Shaping a nanobody to an acyl carrier protein

A methionine stands out from a helix of the target, an acyl carrier protein from Rhodobacterales, amid a greasy patch bordered by acidic residues. Every structure and outcome here is a computational prediction, with no experimental measurement behind it.

Target: MPNDLIHHALTSEIAARRPDIDAAALRDPAATLNDLGIDSLMVVDLIMEFAERYGADLETVLDGVEPPQSLADFTALLSTFQQKAA

Starting nanobody: QVQLQQSGGGLVQAGGSLRLSCAASGRTSSIIFTGWFRQAPGKEREFVGGILIVVRIITYADSVRGRFTISRDDAKATVYLQMNSLKPEDTAVYYCATMTRPGRLTSPEDYGIWGQGTQVTVSS

Predicted structure:
Amino acid sequence: MPNDLIHHALTSEIAARRPDIDAAALRDPAATLNDLGIDSLMVVDLIMEFAERYGADLETVLDGVEPPQSLADFTALLSTFQQKAA
Amino acid sequence: QVQLQQSGGGLVQAGGSLRLSCAASGRTSSIIFTGWFRQAPGKEREFVGGILIVVRIITYADSVRGRFTISRDDAKATVYLQMNSLKPEDTAVYYCATMTRPGRLTSPEDYGIWGQGTQVTVSS
Repeated sequence: MPNDLIHHALTSEIAARRPDIDAAALRDPAATLNDLGIDSLMVVDLIMEFAERYGADLETVLDGVEPPQSLADFTALLSTFQQKAA
Repeated sequence: QVQLQQSGGGLVQAGGSLRLSCAASGRTSSIIFTGWFRQAPGKEREFVGGILIVVRIITYADSVRGRFTISRDDAKATVYLQMNSLKPEDTAVYYCATMTRPGRLTSPEDYGIWGQGTQVTVSS
């Protein structure tokens, strides 16, 4: 299950919500959400979207999780949404 | 089934503070997000802020960021909205609402269960 596909899906949803963000900046997995101007409202909105998309149980996938700080952190979190299906 | 009981609210001078409570009962473990909305006369309900319960990510609308604080008492299944530095434009009926399935945070239609509403009036 390649993180590249999940990274692409994540950055596509960010671009749809924030077309003002430079597409080149979204390709850098080390970019921090704060530097990109992605606030906690958008983070939670995206978590909800991908939980529904991947059929994840939020209590399970978010147990013990820290809020993501970078696109790489966020991609890694979302990759667990697919992997924890029973 | 989840039921929400609100408390708090009232009249306060500009610059003052109020705390609103939203106590959940029933299947409270099914709640994934609790949000606060407000509705001023002649306006549509607008999102104020909320909390994603499991990971405890708290988020706010820009108009209240830095002035309002959301917290939760897990033992009481109660979410609080602490409102500081209140302004006359904060005058509204405040509602808490919950999601038990993923949805759009700022869209009232995606919230399944609503509290009864609490009037907050900020006098100048």

Numbering runs sequentially along each chain, without an antibody scheme. Each round swaps nanobody residues in the parent sequence, the best design so far, and is judged against it.

1. Q: In CDR2, V55 rests against the target's L62, V65, E66 and P67. Is V55->Y harmful or helpful? A: Harmful, the prediction suggests. Tyrosine adds target I47 and L77 and hydrogen bonds to the backbone of V65 and E66, but the binder's L52 loses target L62. The ring may crowd its neighbours despite its extra contacts.

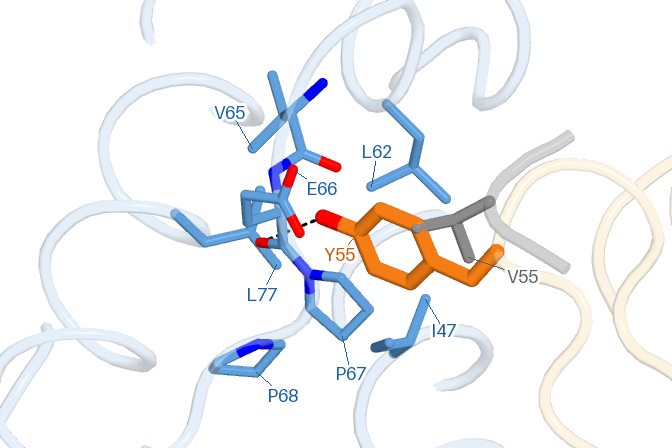
V55->Y beside target L62, V65, E66 and P67, with the old side chain gray, the new one orange and target residues blue. These views use one predicted model apiece and draw its polar contacts as dashes; some don't hold up in repeat predictions, and the text doesn't count them.

2. Q: I57 in CDR2 lies against target V44 and P67. Is I57->D likely to strengthen binding? A: No, it is predicted to weaken it greatly. No reliable bound arrangement emerges, perhaps because a charge is costly to bury between nonpolar residues.

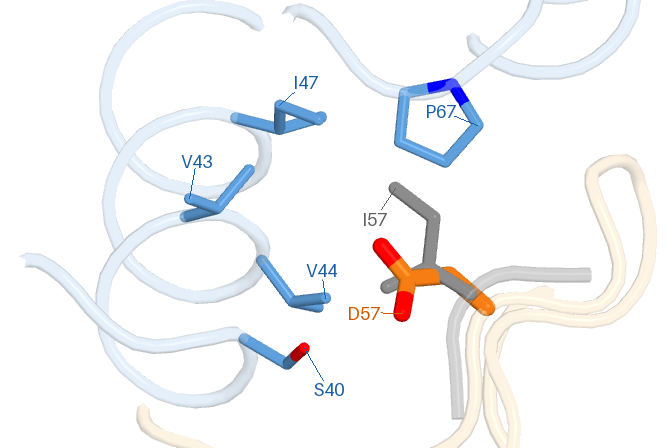
I57->D near target V43, V44 and P67.

3. Q: V54 in CDR2 touches target E59 and L62, while S107 in CDR3 has no lasting contact. Is the interaction likely to be reinforced by V54->I/S107->L? A: Yes, likely reinforced, and both swaps enter the parent sequence. I54 keeps the same partners and L107 still has none. The binder's P102 gains target A51, while its T106 loses target L41. Isoleucine may fill its space better, but neither swap can take the credit alone.

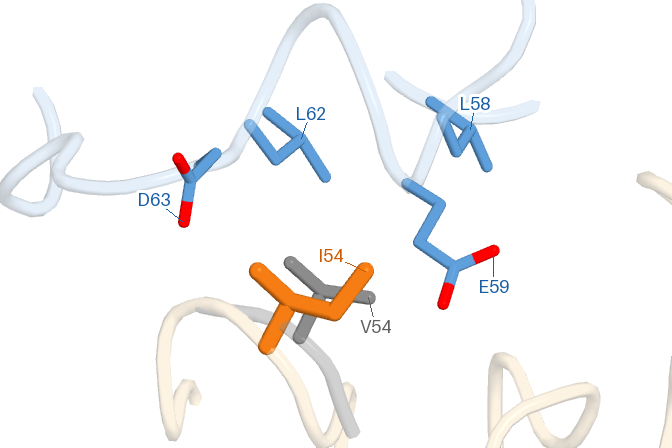
V54->I near target E59 and L62.

4. Q: I57 sits between target V44 and P67. Is I57->L harmful or helpful? A: Very harmful, as modelled. Leucine keeps both partners and adds target V43, but the binder's V55 loses target P67 and its P102 loses target A51. This spot seems to need isoleucine's shape as well as its greasiness.

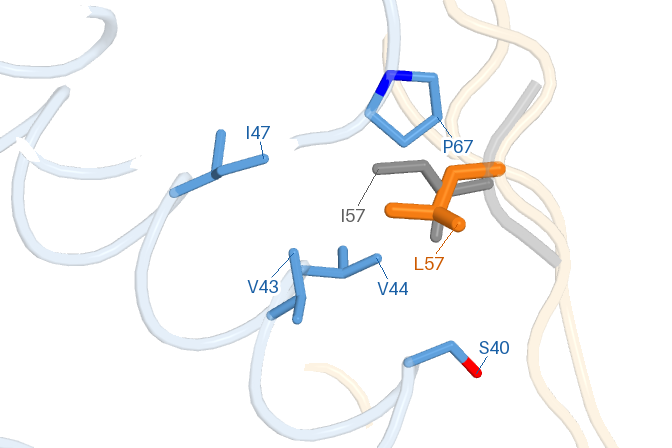
I57->L among target V43, V44 and P67.

5. Q: I54 meets target E59 and L62, and L105 in CDR3 covers target L41, V44 and M48. Is I54->L/L105->Y likely to strengthen binding? A: No, much weaker binding is expected. L54 keeps its partners, while Y105 trades M48 for D45 and hydrogen bonds to the L41 backbone. The binder's L52, T59 and P102 each lose an interaction, suggesting a disturbed fit that either swap could cause.

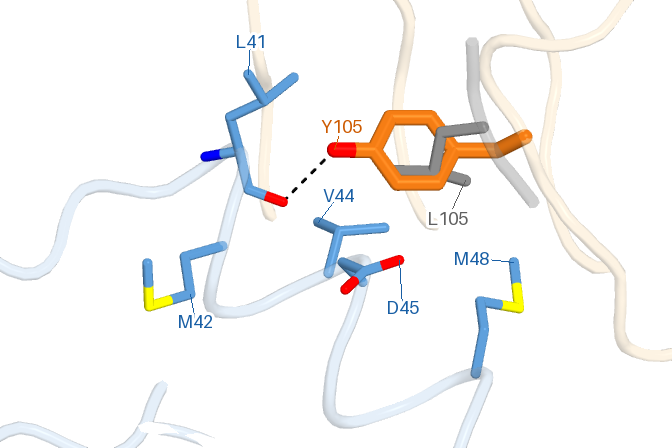
L105->Y near target L41, V44, D45 and M48.

6. Q: F33 in CDR1 presses on target V44 and M48, and G103 in CDR3 only grazes M48. Is the interaction likely to be reinforced by F33->Y/G103->F? A: No, likely badly undermined. Both positions keep their contacts, but the binder's T59 loses its hydrogen bonds to target S40 and the L41 backbone. An added hydroxyl or the loss of a flexible glycine might shift the binder.

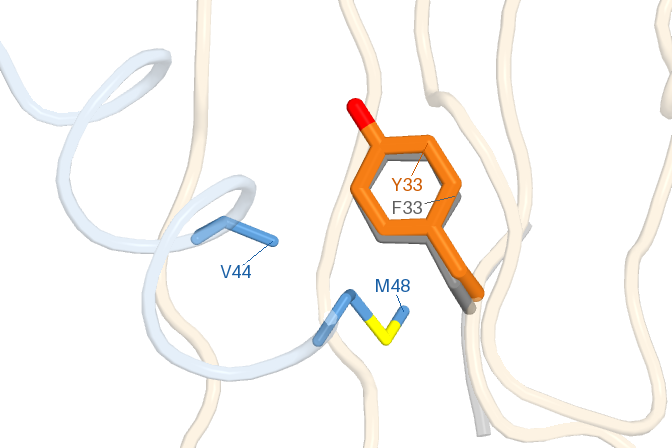
F33->Y beside target V44 and M48.

7. Q: L105 spans target L41, V44 and M48. Is L105->F harmful or helpful? A: Neither, by prediction, so leucine stays. Phenylalanine holds L41 and V44 and exchanges M48 for D45. A ring apparently fits here without offering an advantage.

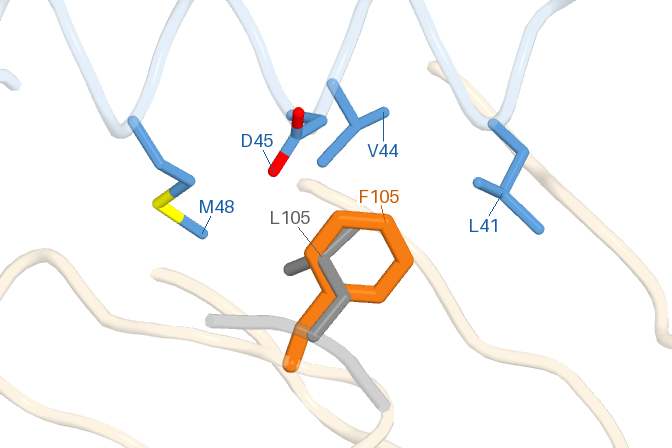
L105->F near target L41, V44, D45 and M48.

8. Q: L52 in CDR2 nestles against target V44, I47 and L62, and P102 in CDR3 against target M48, A51 and L58. Is L52->R/P102->G likely to strengthen binding? A: No, it probably weakens it severely. The complex cannot be modelled with confidence. Arginine puts a charge in the greasy patch and glycine may loosen CDR3, so either could be responsible.

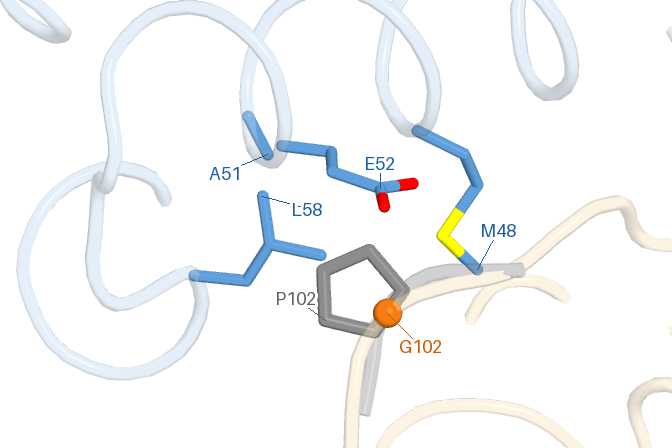
P102->G near target M48, A51 and L58, with the variant overlaid on the earlier design's pose.

9. Q: F33 contacts target V44 and M48, and I54 contacts target E59 and L62. Is the interaction likely to be reinforced by F33->Y/I54->V? A: No, likely undermined. Both keep their partners, but the binder's P102 loses target A51 and its T59 again loses both hydrogen bonds. That repeat of round 6 casts suspicion on Y33, though it is never tested alone.

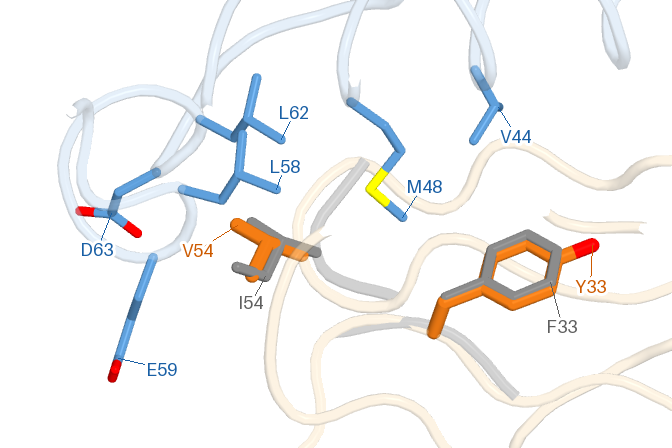
F33->Y/I54->V with target V44, M48, E59 and L62.

10. Q: I32 in CDR1 leans on target M48 and L58, and L52 on target V44, I47 and L62. Is I32->Y/L52->I harmful or helpful? A: Severely harmful, in the model. No dependable placement is found. Added bulk at 32 or altered branching at 52 may spoil a close fit.

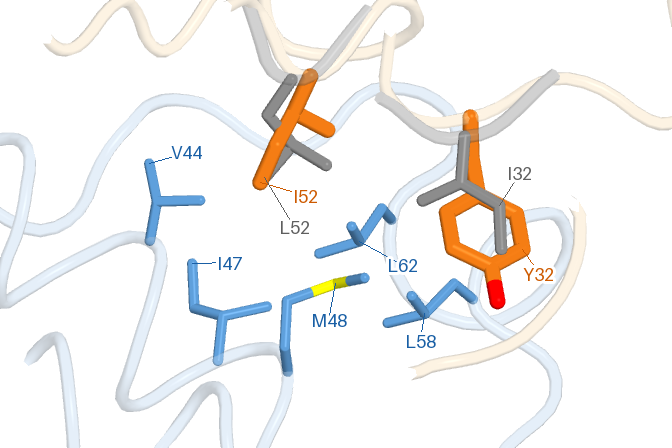
I32->Y/L52->I near target V44, I47, M48, L58 and L62.

11. Q: L105 lies across target L41, V44 and M48. Is L105->V likely to strengthen binding? A: Yes, likely, and valine joins the parent sequence. It touches only V44, while the binder's T106 regains target L41. A compact side chain may let CDR3 settle more comfortably against the helix.

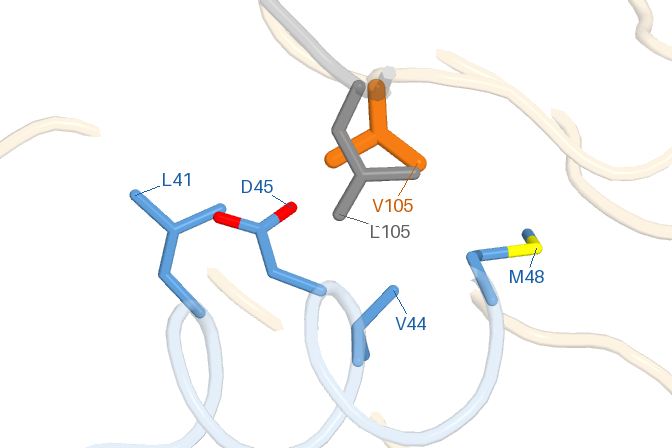
L105->V near target L41, V44 and M48.

12. Q: I58 in CDR2 hydrogen bonds through its backbone to target S40. Is the interaction likely to be reinforced by I58->P? A: No, likely undermined. The bond survives, and the binder's R65 gains a salt bridge with target D39, but the binder's D62 also nears that like charge. Repulsion, or proline straining the backbone, may outweigh the gain.

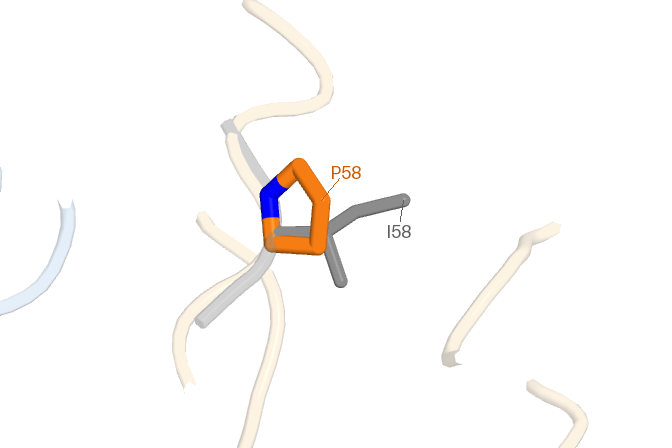
I58->P, with no target residue close enough to be drawn.

13. Q: M99 in CDR3 just brushes target M48. Is M99->Q harmful or helpful? A: Neither, the calculation suggests, and methionine remains. Glutamine's contact is equally faint, probably too faint for its polarity to matter.

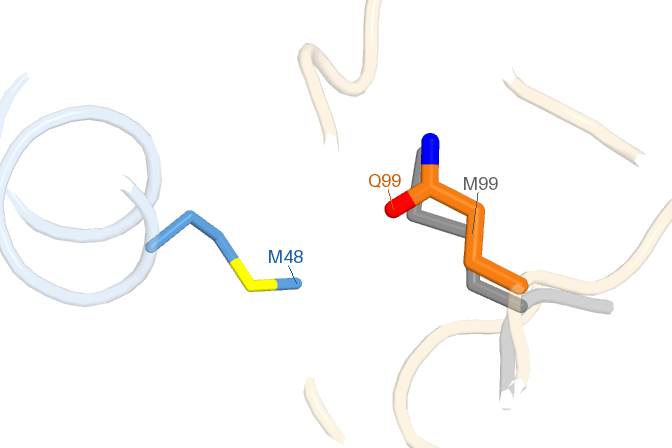
M99->Q near target M48.

14. Q: I58 reaches target S40 only through its backbone. Is I58->H likely to strengthen binding? A: No, it probably weakens it. The hydrogen bond persists, so the contacts offer no explanation. Isoleucine may support the local backbone shape better than histidine or proline.

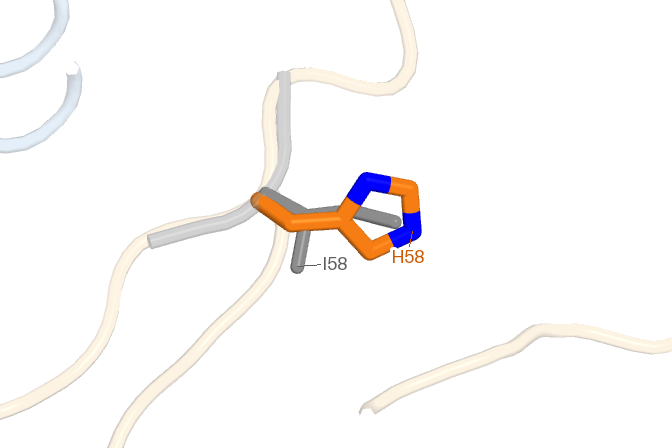
I58->H, with no target residue near enough to show.

15. Q: V55 now sits against the target's V65, E66 and P67 loop. Is the interaction likely to be reinforced by V55->L? A: Yes, likely reinforced, so leucine is carried forward. It keeps V65, leaves E66 and P67, and takes over target L62 from the binder's L52. Leucine plausibly gives useful nonpolar reach without tyrosine's bulk.

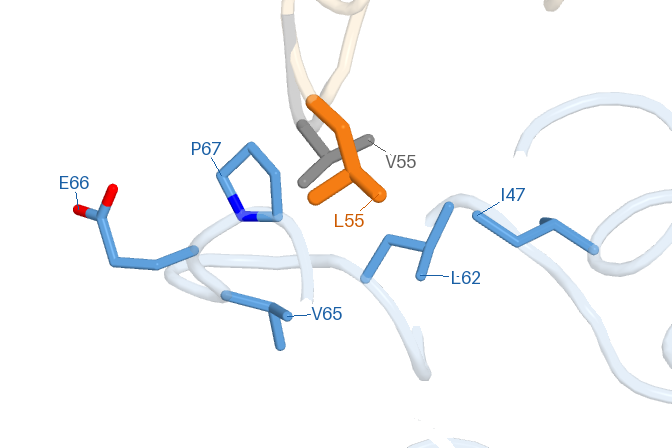
V55->L near target L62, V65, E66 and P67.

16. Q: M99 lies at the fringe of target M48. Is M99->L harmful or helpful? A: Neither, as computed, and the parent sequence stands. Leucine also hardly meets M48, which suggests this position contributes little directly.

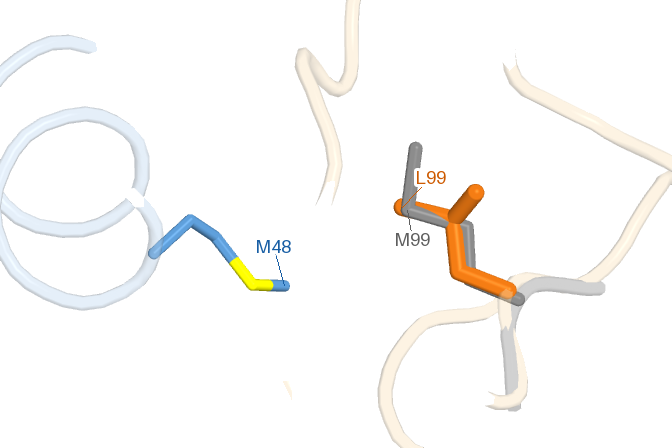
M99->L near target M48.

17. Q: V105 touches only target V44. Is V105->M likely to strengthen binding? A: No, it is expected to weaken it. Methionine adds target L41 and D45, but a long, flexible chain beside an acidic residue may suit this spot less well than compact valine.

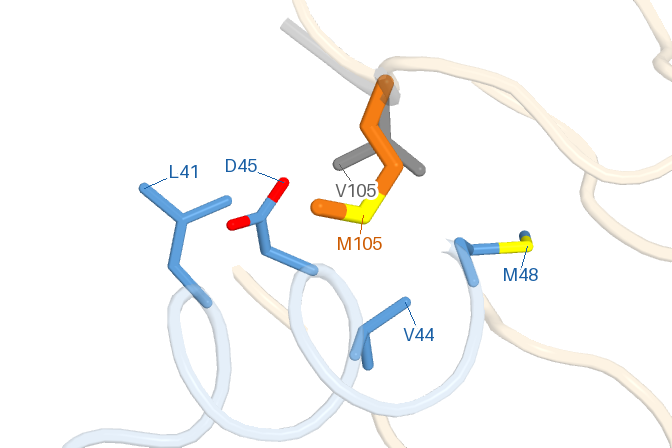
V105->M near target L41, V44 and D45.

The best design overall comes from round 15. It carries V54->I/V55->L/L105->V/S107->L and is predicted to bind far better than the start, with a confidently modelled interface.

Final nanobody: QVQLQQSGGGLVQAGGSLRLSCAASGRTSSIIFTGWFRQAPGKEREFVGGILIILRIITYADSVRGRFTISRDDAKATVYLQMNSLKPEDTAVYYCATMTRPGRVTLPEDYGIWGQGTQVTVSS

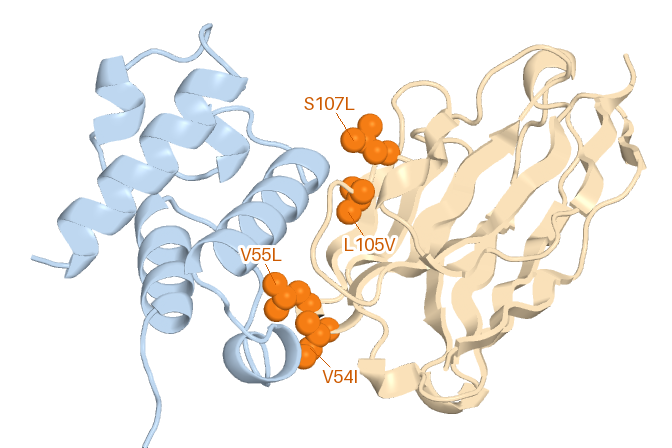
The final complex, with the target pale blue, the binder pale orange and side chains that differ from the start as orange spheres.

For this target, the predictions favor close nonpolar packing around its V44, I47, M48 and L62. The binder supplies this through I32 and F33 in CDR1, L52, I54, L55 and I57 in CDR2, and P102 and V105 in CDR3. Single swaps support leucine at 55, isoleucine at 57 and valine at 105, whereas the evidence for 32, 33, 52, 54 and 102 comes only from paired swaps. At the edge, the favored design keeps the hydrogen bonds from binder I58 and T59 to target S40, and from T59 to the target's L41 backbone. Binder position 99 appears tolerant.

The predictions argue against a negative charge or even leucine at 57, tyrosine at 55, proline or histidine at 58, and a long side chain at 105. Here, the shape of a side chain seems to matter more than how many target residues it touches.